Designing an antibody Fv against a DUF1858 domain-containing protein

The target is a DUF1858 domain-containing protein from Candidatus Pacearchaeota archaeon: MVGKLITKDTILMEAIEKYPGIAVVLTGYGLHCVGCHFSNMDTIKSGAKIHGLSDEEIEFMLKDVNKIALESVKNKKLDE

The starting Fv, numbered sequentially along each chain: VH: EVQLVESGGGLVQPGGSLRLSCAASGFTFSIYLMVWVRQAPGKGLEWVAFILNNGSQKYYADTMKGRFTISRDNSKNTLYLQMNSLRAEDTAVYYCTRLVLTPRYKDVWGQGTLVTVSS VL: DIQMTQSPSSLSASVGDRVTITCSASSSDLLIYWYQQKPGKSPKPWIYRTDILYSGVPSRFSGSGSGTDFTLTISSLQPEDFATYYCQHISYNSITFGQGTKVEIK

Co-folded model of the target and the binder:
Amino acid sequence: MVGKLITKDTILMEAIEKYPGIAVVLTGYGLHCVGCHFSNMDTIKSGAKIHGLSDEEIEFMLKDVNKIALESVKNKKLDE
Amino acid sequence: EVQLVESGGGLVQPGGSLRLSCAASGFTFSIYLMVWVRQAPGKGLEWVAFILNNGSQKYYADTMKGRFTISRDNSKNTLYLQMNSLRAEDTAVYYCTRLVLTPRYKDVWGQGTLVTVSS
Amino acid sequence: DIQMTQSPSSLSASVGDRVTITCSASSSDLLIYWYQQKPGKSPKPWIYRTDILYSGVPSRFSGSGSGTDFTLTISSLQPEDFATYYCQHISYNSITFGQGTKVEIK
Repeated sequence: MVGKLITKDTILMEAIEKYPGIAVVLTGYGLHCVGCHFSNMDTIKSGAKIHGLSDEEIEFMLKDVNKIALESVKNKKLDE
Repeated sequence: EVQLVESGGGLVQPGGSLRLSCAASGFTFSIYLMVWVRQAPGKGLEWVAFILNNGSQKYYADTMKGRFTISRDNSKNTLYLQMNSLRAEDTAVYYCTRLVLTPRYKDVWGQGTLVTVSS
Repeated sequence: DIQMTQSPSSLSASVGDRVTITCSASSSDLLIYWYQQKPGKSPKPWIYRTDILYSGVPSRFSGSGSGTDFTLTISSLQPEDFATYYCQHISYNSITFGQGTKVEIK
């Protein structure tokens, strides 16, 4: 929970809606079809498995997208 | 071969408008987030805007907000930048790019189109 | 907004010198990317995720960093390394470039 806003079970389209910049990172890990070939209920894990990512690649991808998501939280605190 | 080709640049007076186009080929345009980046002569790179693959979300650098509109037509494989209320400071080469930040897939950049804003 | 400041703005060095370019960010734990741009050309991807070279980038290049401070290093400068180097960050709603570092060969 602490330090992770996005997990492998997070709904992929909901994560992109909340943190749109993660779309660039997701395509960098092979999720070329972010937002066009997935159902509204696909998780990050299920989307990544469709595109052949290993468990290790999914963990690296989650680390990277969480850096972007946590930056969003830090920016809100700095604005106050 | 993956290509991005910008067009629509030119000379325009302050307060004027231009629409830039970026024609994409060699890849499935409709699945990628697309980006405009500009570079004033002798200056560094400056992000302008990005747009999600389906066009539903658009984001702009603060200095362009309200004056520039990014859009796309996935049926024509084309990215657009509508620029209004142009200022001398908007003089730059404008690049479209498909950013994919991984060692397996390279970013694709166009050759750029020059916009000159001068009285 | 995230601010990224490159240092130095320009430098001049001899073939064979070790060159270090820094990028300092206003926030910690960012994903940092590097681009090379030669005059009259569009930028080329150079280093991704702080320290991984893109295909075709010579091994004399390396990247490092953590927290707010990141570096690009050329271990033995070559004439073809004359270029401007940019660091870049992608945020949840924006993209930011450093102002660039111009490397000139003596």

All structures and binding effects described here are computed predictions, not laboratory measurements.

1. What does heavy L101M do to the starting design, our first reference? It is predicted to leave binding about the same, so the reference stays. Leucine at this CDR-H3 position packs against V24 on a target helix, and methionine does likewise. Both are nonpolar and similar in size, which probably makes them interchangeable here.

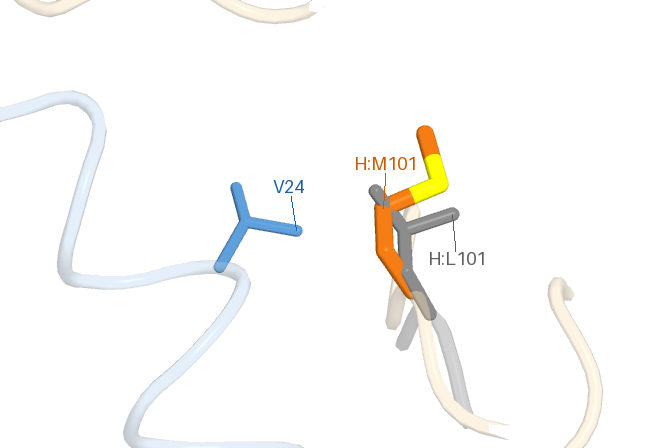
Heavy L101M beside target V24, with the old side chain in gray, the new one in orange and target residues in blue. Only one of the repeated predictions is pictured each time, with dashes for its possible hydrogen bonds; the text counts only contacts that most of the models share.

2. How does heavy N53K, in CDR-H2, fare? No real change in affinity is expected, and the edit is set aside. Asparagine forms a hydrogen bond to the backbone of target V34, whereas lysine only grazes target M13. Elsewhere, heavy Y32 gains packing on target H32 and light Y92 on target E71. These gains may offset the lost bond, or the bond may be worth little.

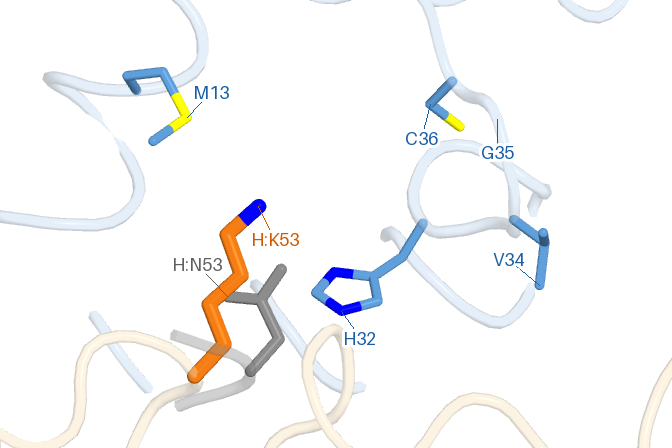
Heavy N53K with target M13, H32, V34, G35 and C36.

3. What happens with heavy L99F, in CDR-H3? The edit is predicted to boost binding, and this design becomes the reference. Leucine hardly reaches target V24, but phenylalanine packs on both V24 and G28. Glycine has no side chain, so it plausibly leaves a patch of helix open for a ring to cover.

The pose also shifts. Heavy F50 now meets target V24, while heavy L101 moves from V24 to V25 and forms a backbone-to-backbone hydrogen bond with target G28. Heavy T102 gives up its own bond to G28, and heavy Y59 leaves target P20. The benefit may come from this rearrangement as well as from the ring.

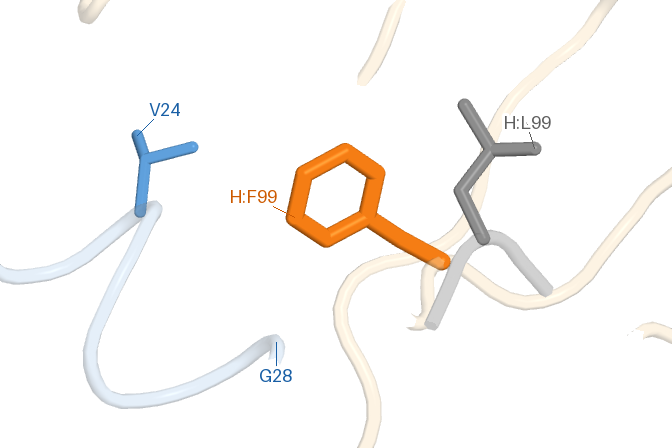
Heavy L99F with target V24 and G28, the old binder laid onto the new pose.

4. What comes of heavy I31V/Y105R with light L31T/I52N? Predicted binding holds roughly level, and none of the edits is kept. Heavy V31 packs on target H32 as isoleucine did, but the other positions lose contact. Heavy R105 only brushes target G30, where tyrosine lay against Y29 and G30. Light T31 gives up leucine's packing on target D64, K67 and I68, and light N52 lets go of target F60. Heavy T102 gains a hydrogen bond to target E57, which may compensate in part.

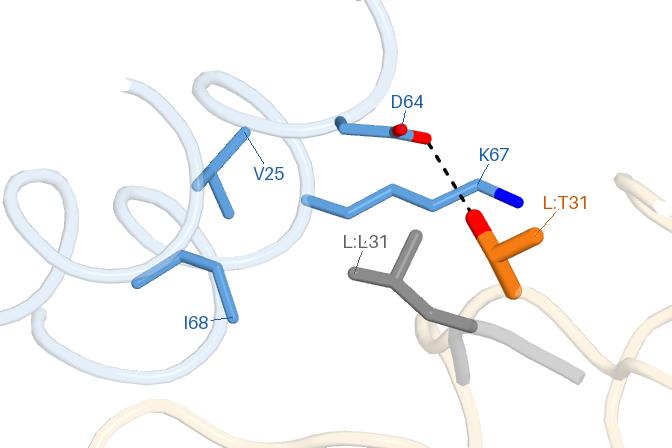
Light L31T with target V25, D64, K67 and I68.

5. How does the Fv respond to heavy L101N with light L30Y/S91N/Y92F? It is predicted to bind far worse, so the reference stands. The variant has no reliable pose, and we can only consider what the old residues did. Heavy L101 packed on target V25, G28 and Y29, a largely nonpolar patch that probably suits asparagine poorly. In CDR-L3, light S91 hydrogen-bonded to target E71, and light Y92 packed on target G21, I68 and E71 while bonding to N75. Phenylalanine lacks tyrosine's hydroxyl for such bonding. Light L30 only skimmed target K67. The loss cannot be pinned on any single edit.

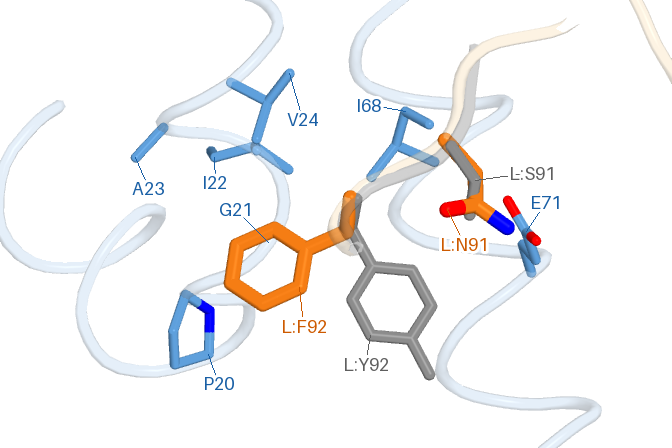
Light Y92F/S91N with target P20, G21, I22, A23, V24, I68 and E71, the variant laid onto the earlier design's pose.

6. Does light I52P, in CDR-L2, make a difference? Little or none is predicted, and isoleucine stays. It packs on target F60, while proline makes no lasting contact. Asparagine lost the same packing in trial 4, which suggests that this contact contributes little.

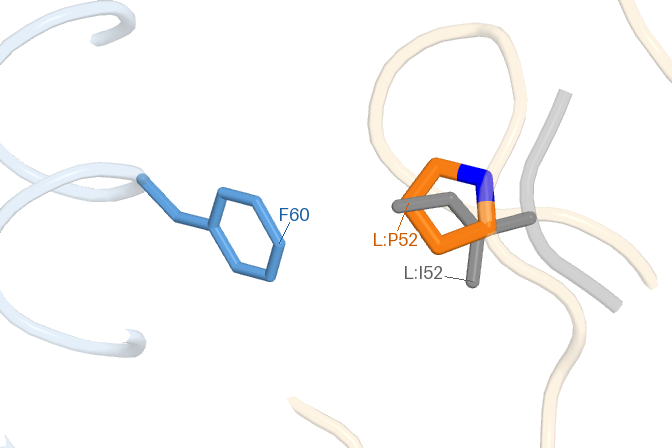
Light I52P beside target F60.

7. What follows from heavy I31D, in CDR-H1? This edit is expected to enhance affinity and is carried into a new reference. Both side chains pack on target H32, so the contacts alone do not explain the gain. A carboxylate can accept a hydrogen bond from histidine, and it may suit this polar loop residue better than a hydrocarbon does, but that is an inference.

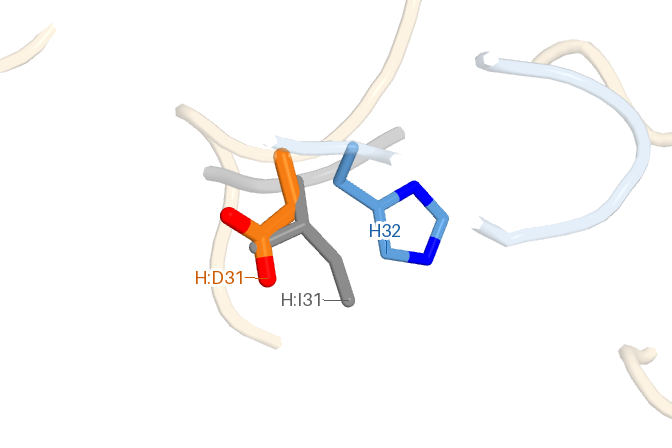
Heavy I31D beside target H32.

8. What is the effect of heavy L101M/D107Q? The pair is expected to help, and both edits enter the reference. Methionine keeps leucine's packing on target V25, G28 and Y29 and its backbone bond to G28, and also reaches target D64. Heavy Y105 gains packing on target Y29. Heavy position 107 has no stable contact before or after, though removing its charge could affect CDR-H3 indirectly. L101M alone was neutral in trial 1, but that was before the pose shifted, so neither edit can take sole credit.

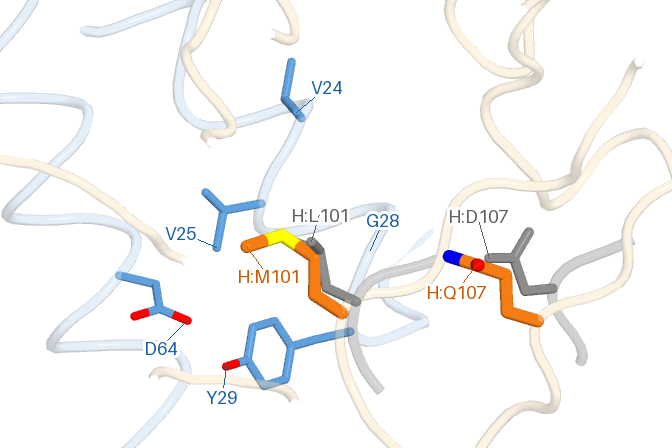
Heavy L101M/D107Q with target V24, V25, G28, Y29 and D64.

9. Where does heavy D31E/L52F lead? Affinity is expected to stay much as it is, and the pair is dropped. In the current reference, heavy D31 both packs on target H32 and hydrogen-bonds to it; the longer glutamate keeps only the packing. In CDR-H2, heavy F52 settles against target A23 and V24, which leucine scarcely reached. A gain and a loss may cancel, or both may be minor.

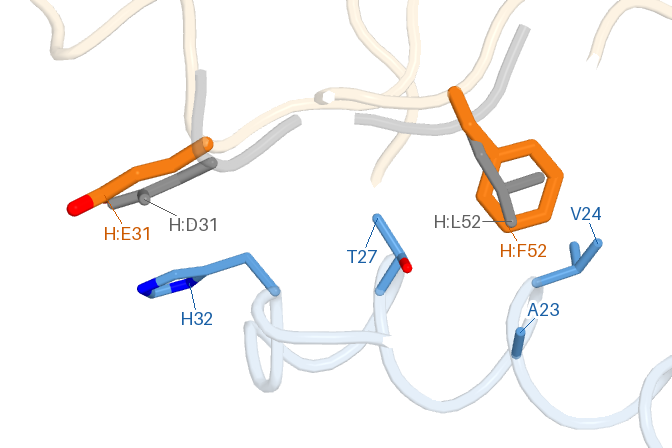
Heavy D31E/L52F with target A23, V24, T27 and H32.

10. What about heavy Y32H, in CDR-H1? The edit is predicted to diminish binding, so tyrosine remains. Either ring only grazes target T27, and the differences lie elsewhere. Heavy D31 loses its bond to target H32, heavy R104 trades the backbone of target G52 for that of Y29, and heavy Y105 stops packing on Y29. Light R49 gains a bond to target Y29 and light I90 packs on target V24, apparently without making up the difference. Tyrosine may help hold the neighboring loops in place.

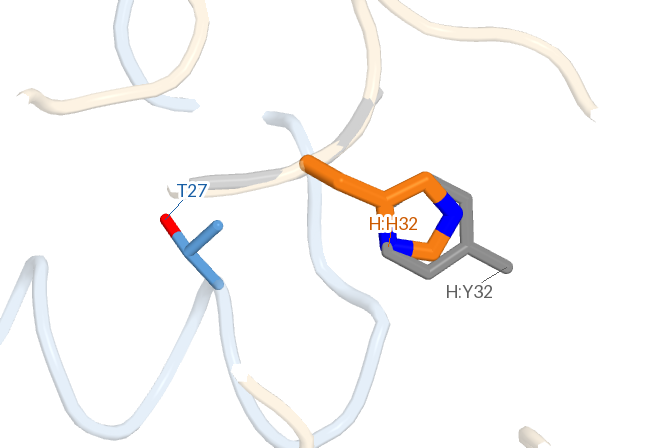
Heavy Y32H beside target T27.

11. Does light D29E, in CDR-L1, change anything? The variant is predicted to bind about as well as the reference and is not adopted. Both acids sit at the fringe of target K74, and the extra length produces no salt bridge. Hydrogen bonds appear from the light L30 backbone to target K67 and from light R49 to target Y29, with no evident benefit.

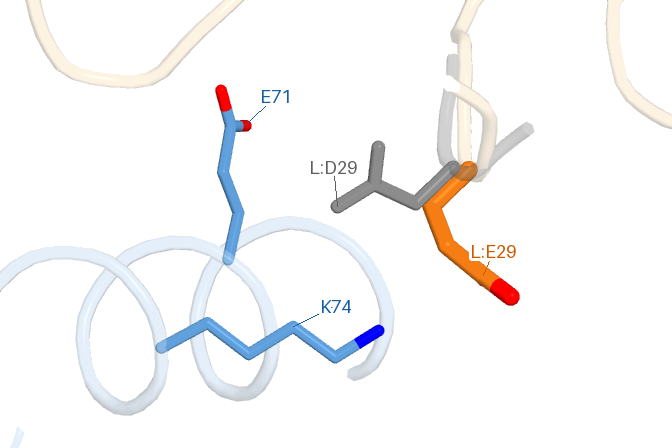
Light D29E with target E71 and K74.

12. What results from heavy T102I with light D29Y/L31Y/R49W? The set is expected neither to help nor to hurt, and the reference is unchanged. Heavy I102 keeps threonine's packing on target Y29 and adds E57, while light Y29 remains peripheral, near target K67. Light Y31 leaves target K67 and I68 to pack on F60 and D64 and hydrogen-bond to target Y29 and D64. Light W49 replaces arginine's salt bridge to target D64 and bond to the F60 backbone with packing across target Y29, E56, E57 and F60.

Elsewhere, heavy L52 and Q57 gain contacts, but light S91 and Y92 lose theirs with target E71, and light I52 leaves target F60. The large rings seem to exchange one set of interactions for another of similar value.

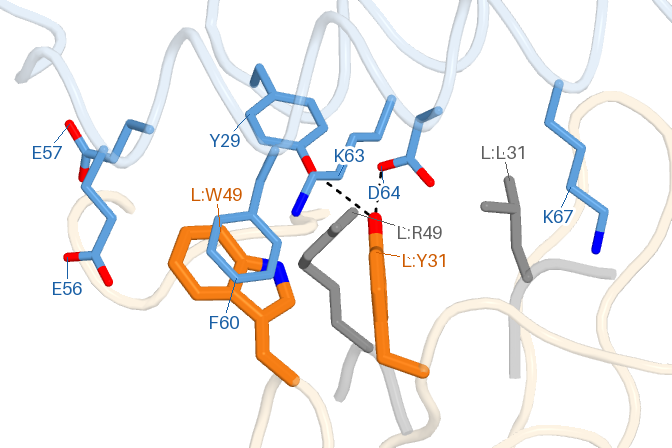
Light R49W/L31Y with target Y29, E56, E57, F60, K63, D64 and K67.

13. How does heavy L33I/N53P with light L31I/Y54E compare? This variant is predicted to bind better and becomes the reference, with all four edits. Heavy I33 keeps the packing on target V24 and adds T27, perhaps because it branches closer to the backbone. Heavy P53, like asparagine in this pose, hardly meets the target, though it could stiffen CDR-H2. Light I31 packs on target D64 and I68 but no longer K67, and light position 54 has no settled contact either way.

Light R49 gains a bond to target Y29 but sits near the like charge of target K67, and heavy D31 loses its side-chain bond to target H32. These mixed changes do not single out a cause.

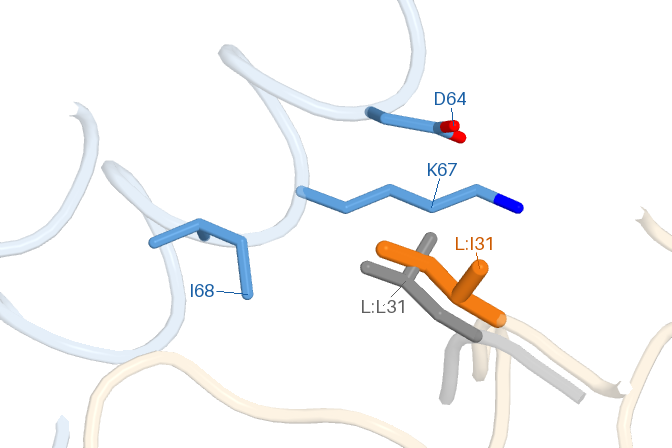
Light L31I with target D64, K67 and I68.

14. What does heavy F99A/M101S/T102F/R104L do? These CDR-H3 edits are expected to reduce affinity and are discarded. Heavy A99 only brushes target V24 and T27, where the ring covered V24 and G28. Heavy S101 packs on target V24 and bonds through its backbone to T27, abandoning methionine's broader patch and the G28 bond. Heavy F102 loses target Y29. Heavy L104 packs on that tyrosine but cannot reproduce arginine's salt bridge to target E57 or its bond to the G52 backbone.

The pose shifts, bringing heavy F50 and Y59 onto target P20 and taking heavy I33 off target V24 and T27. Lost packing and lost charge pairing are both plausible causes.

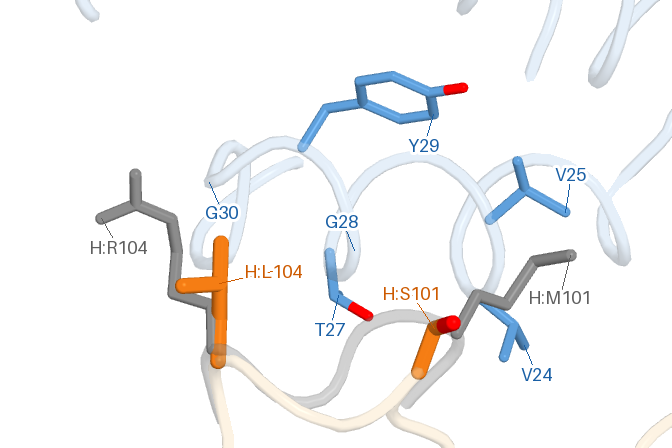
Heavy M101S/R104L with target V24, V25, T27, G28, Y29 and G30, the old binder laid onto the new pose.

15. And what of heavy M101F? It is predicted to diminish binding sharply, so methionine stays. Phenylalanine keeps the packing on target V25, G28 and Y29 and the backbone bond to G28, but misses D64. Leucine also did without D64, so that seems an insufficient explanation. More telling, heavy F99 loses its packing on target V24 and G28, despite small contact gains at heavy D31 and P53. The rigid ring may crowd a space that leucine and methionine can adapt to, displacing its neighbor.

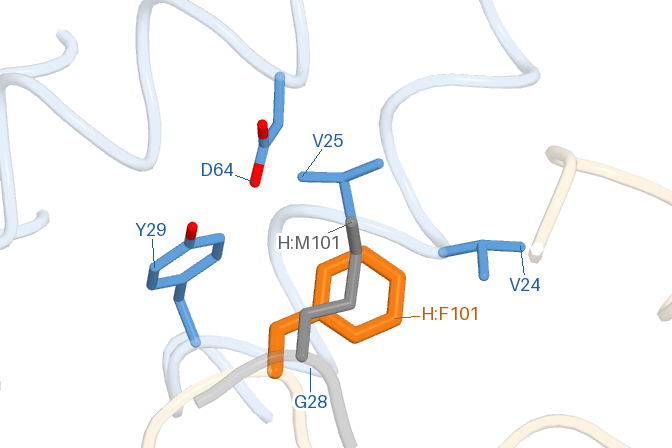
Heavy M101F with target V24, V25, G28, Y29 and D64.

The best design overall comes from trial 13 and carries heavy I31D/L33I/N53P/L99F/L101M/D107Q with light L31I/Y54E. Its interface is modelled with confidence, and it is predicted to bind far better than the starting Fv.

Its sequence is: VH: EVQLVESGGGLVQPGGSLRLSCAASGFTFSDYIMVWVRQAPGKGLEWVAFILPNGSQKYYADTMKGRFTISRDNSKNTLYLQMNSLRAEDTAVYYCTRFVMTPRYKQVWGQGTLVTVSS VL: DIQMTQSPSSLSASVGDRVTITCSASSSDLIIYWYQQKPGKSPKPWIYRTDILESGVPSRFSGSGSGTDFTLTISSLQPEDFATYYCQHISYNSITFGQGTKVEIK

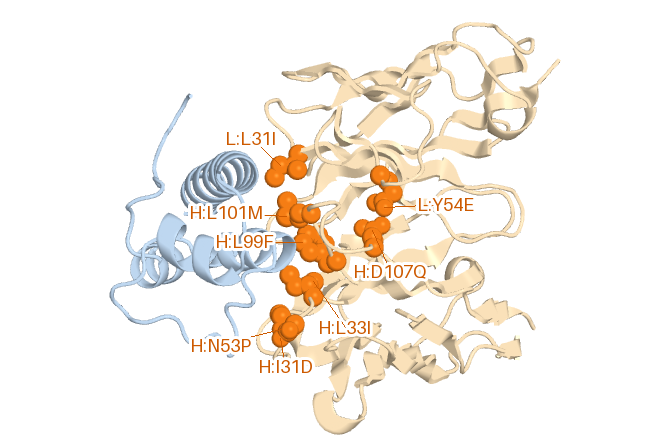
The whole final complex, with the target in pale blue, the binder in pale orange and side chains that differ from the start as orange spheres.

Against this target, the predictions favor nonpolar cover over the helix from V24 to Y29. That means an aromatic ring at heavy 99 over target V24 and G28, and a flexible nonpolar side chain at heavy 101, whose backbone bonds to G28. Heavy I33 and F50 add packing on target V24. Around this core, they favor aspartate at heavy 31 beside target H32, with tyrosine at heavy 32.

The favored design also pairs heavy R104 with target E57 and light R49 with target D64, and sets light I31, S91 and Y92 along the target helix from D64 to N75, although none of these was tested alone. Light 29 and 52 appear tolerant of change. The predictions argue against phenylalanine at heavy 101 and histidine at heavy 32, and, less certainly because the edits came in groups, against shrinking heavy 99 or making heavy 101 small and polar.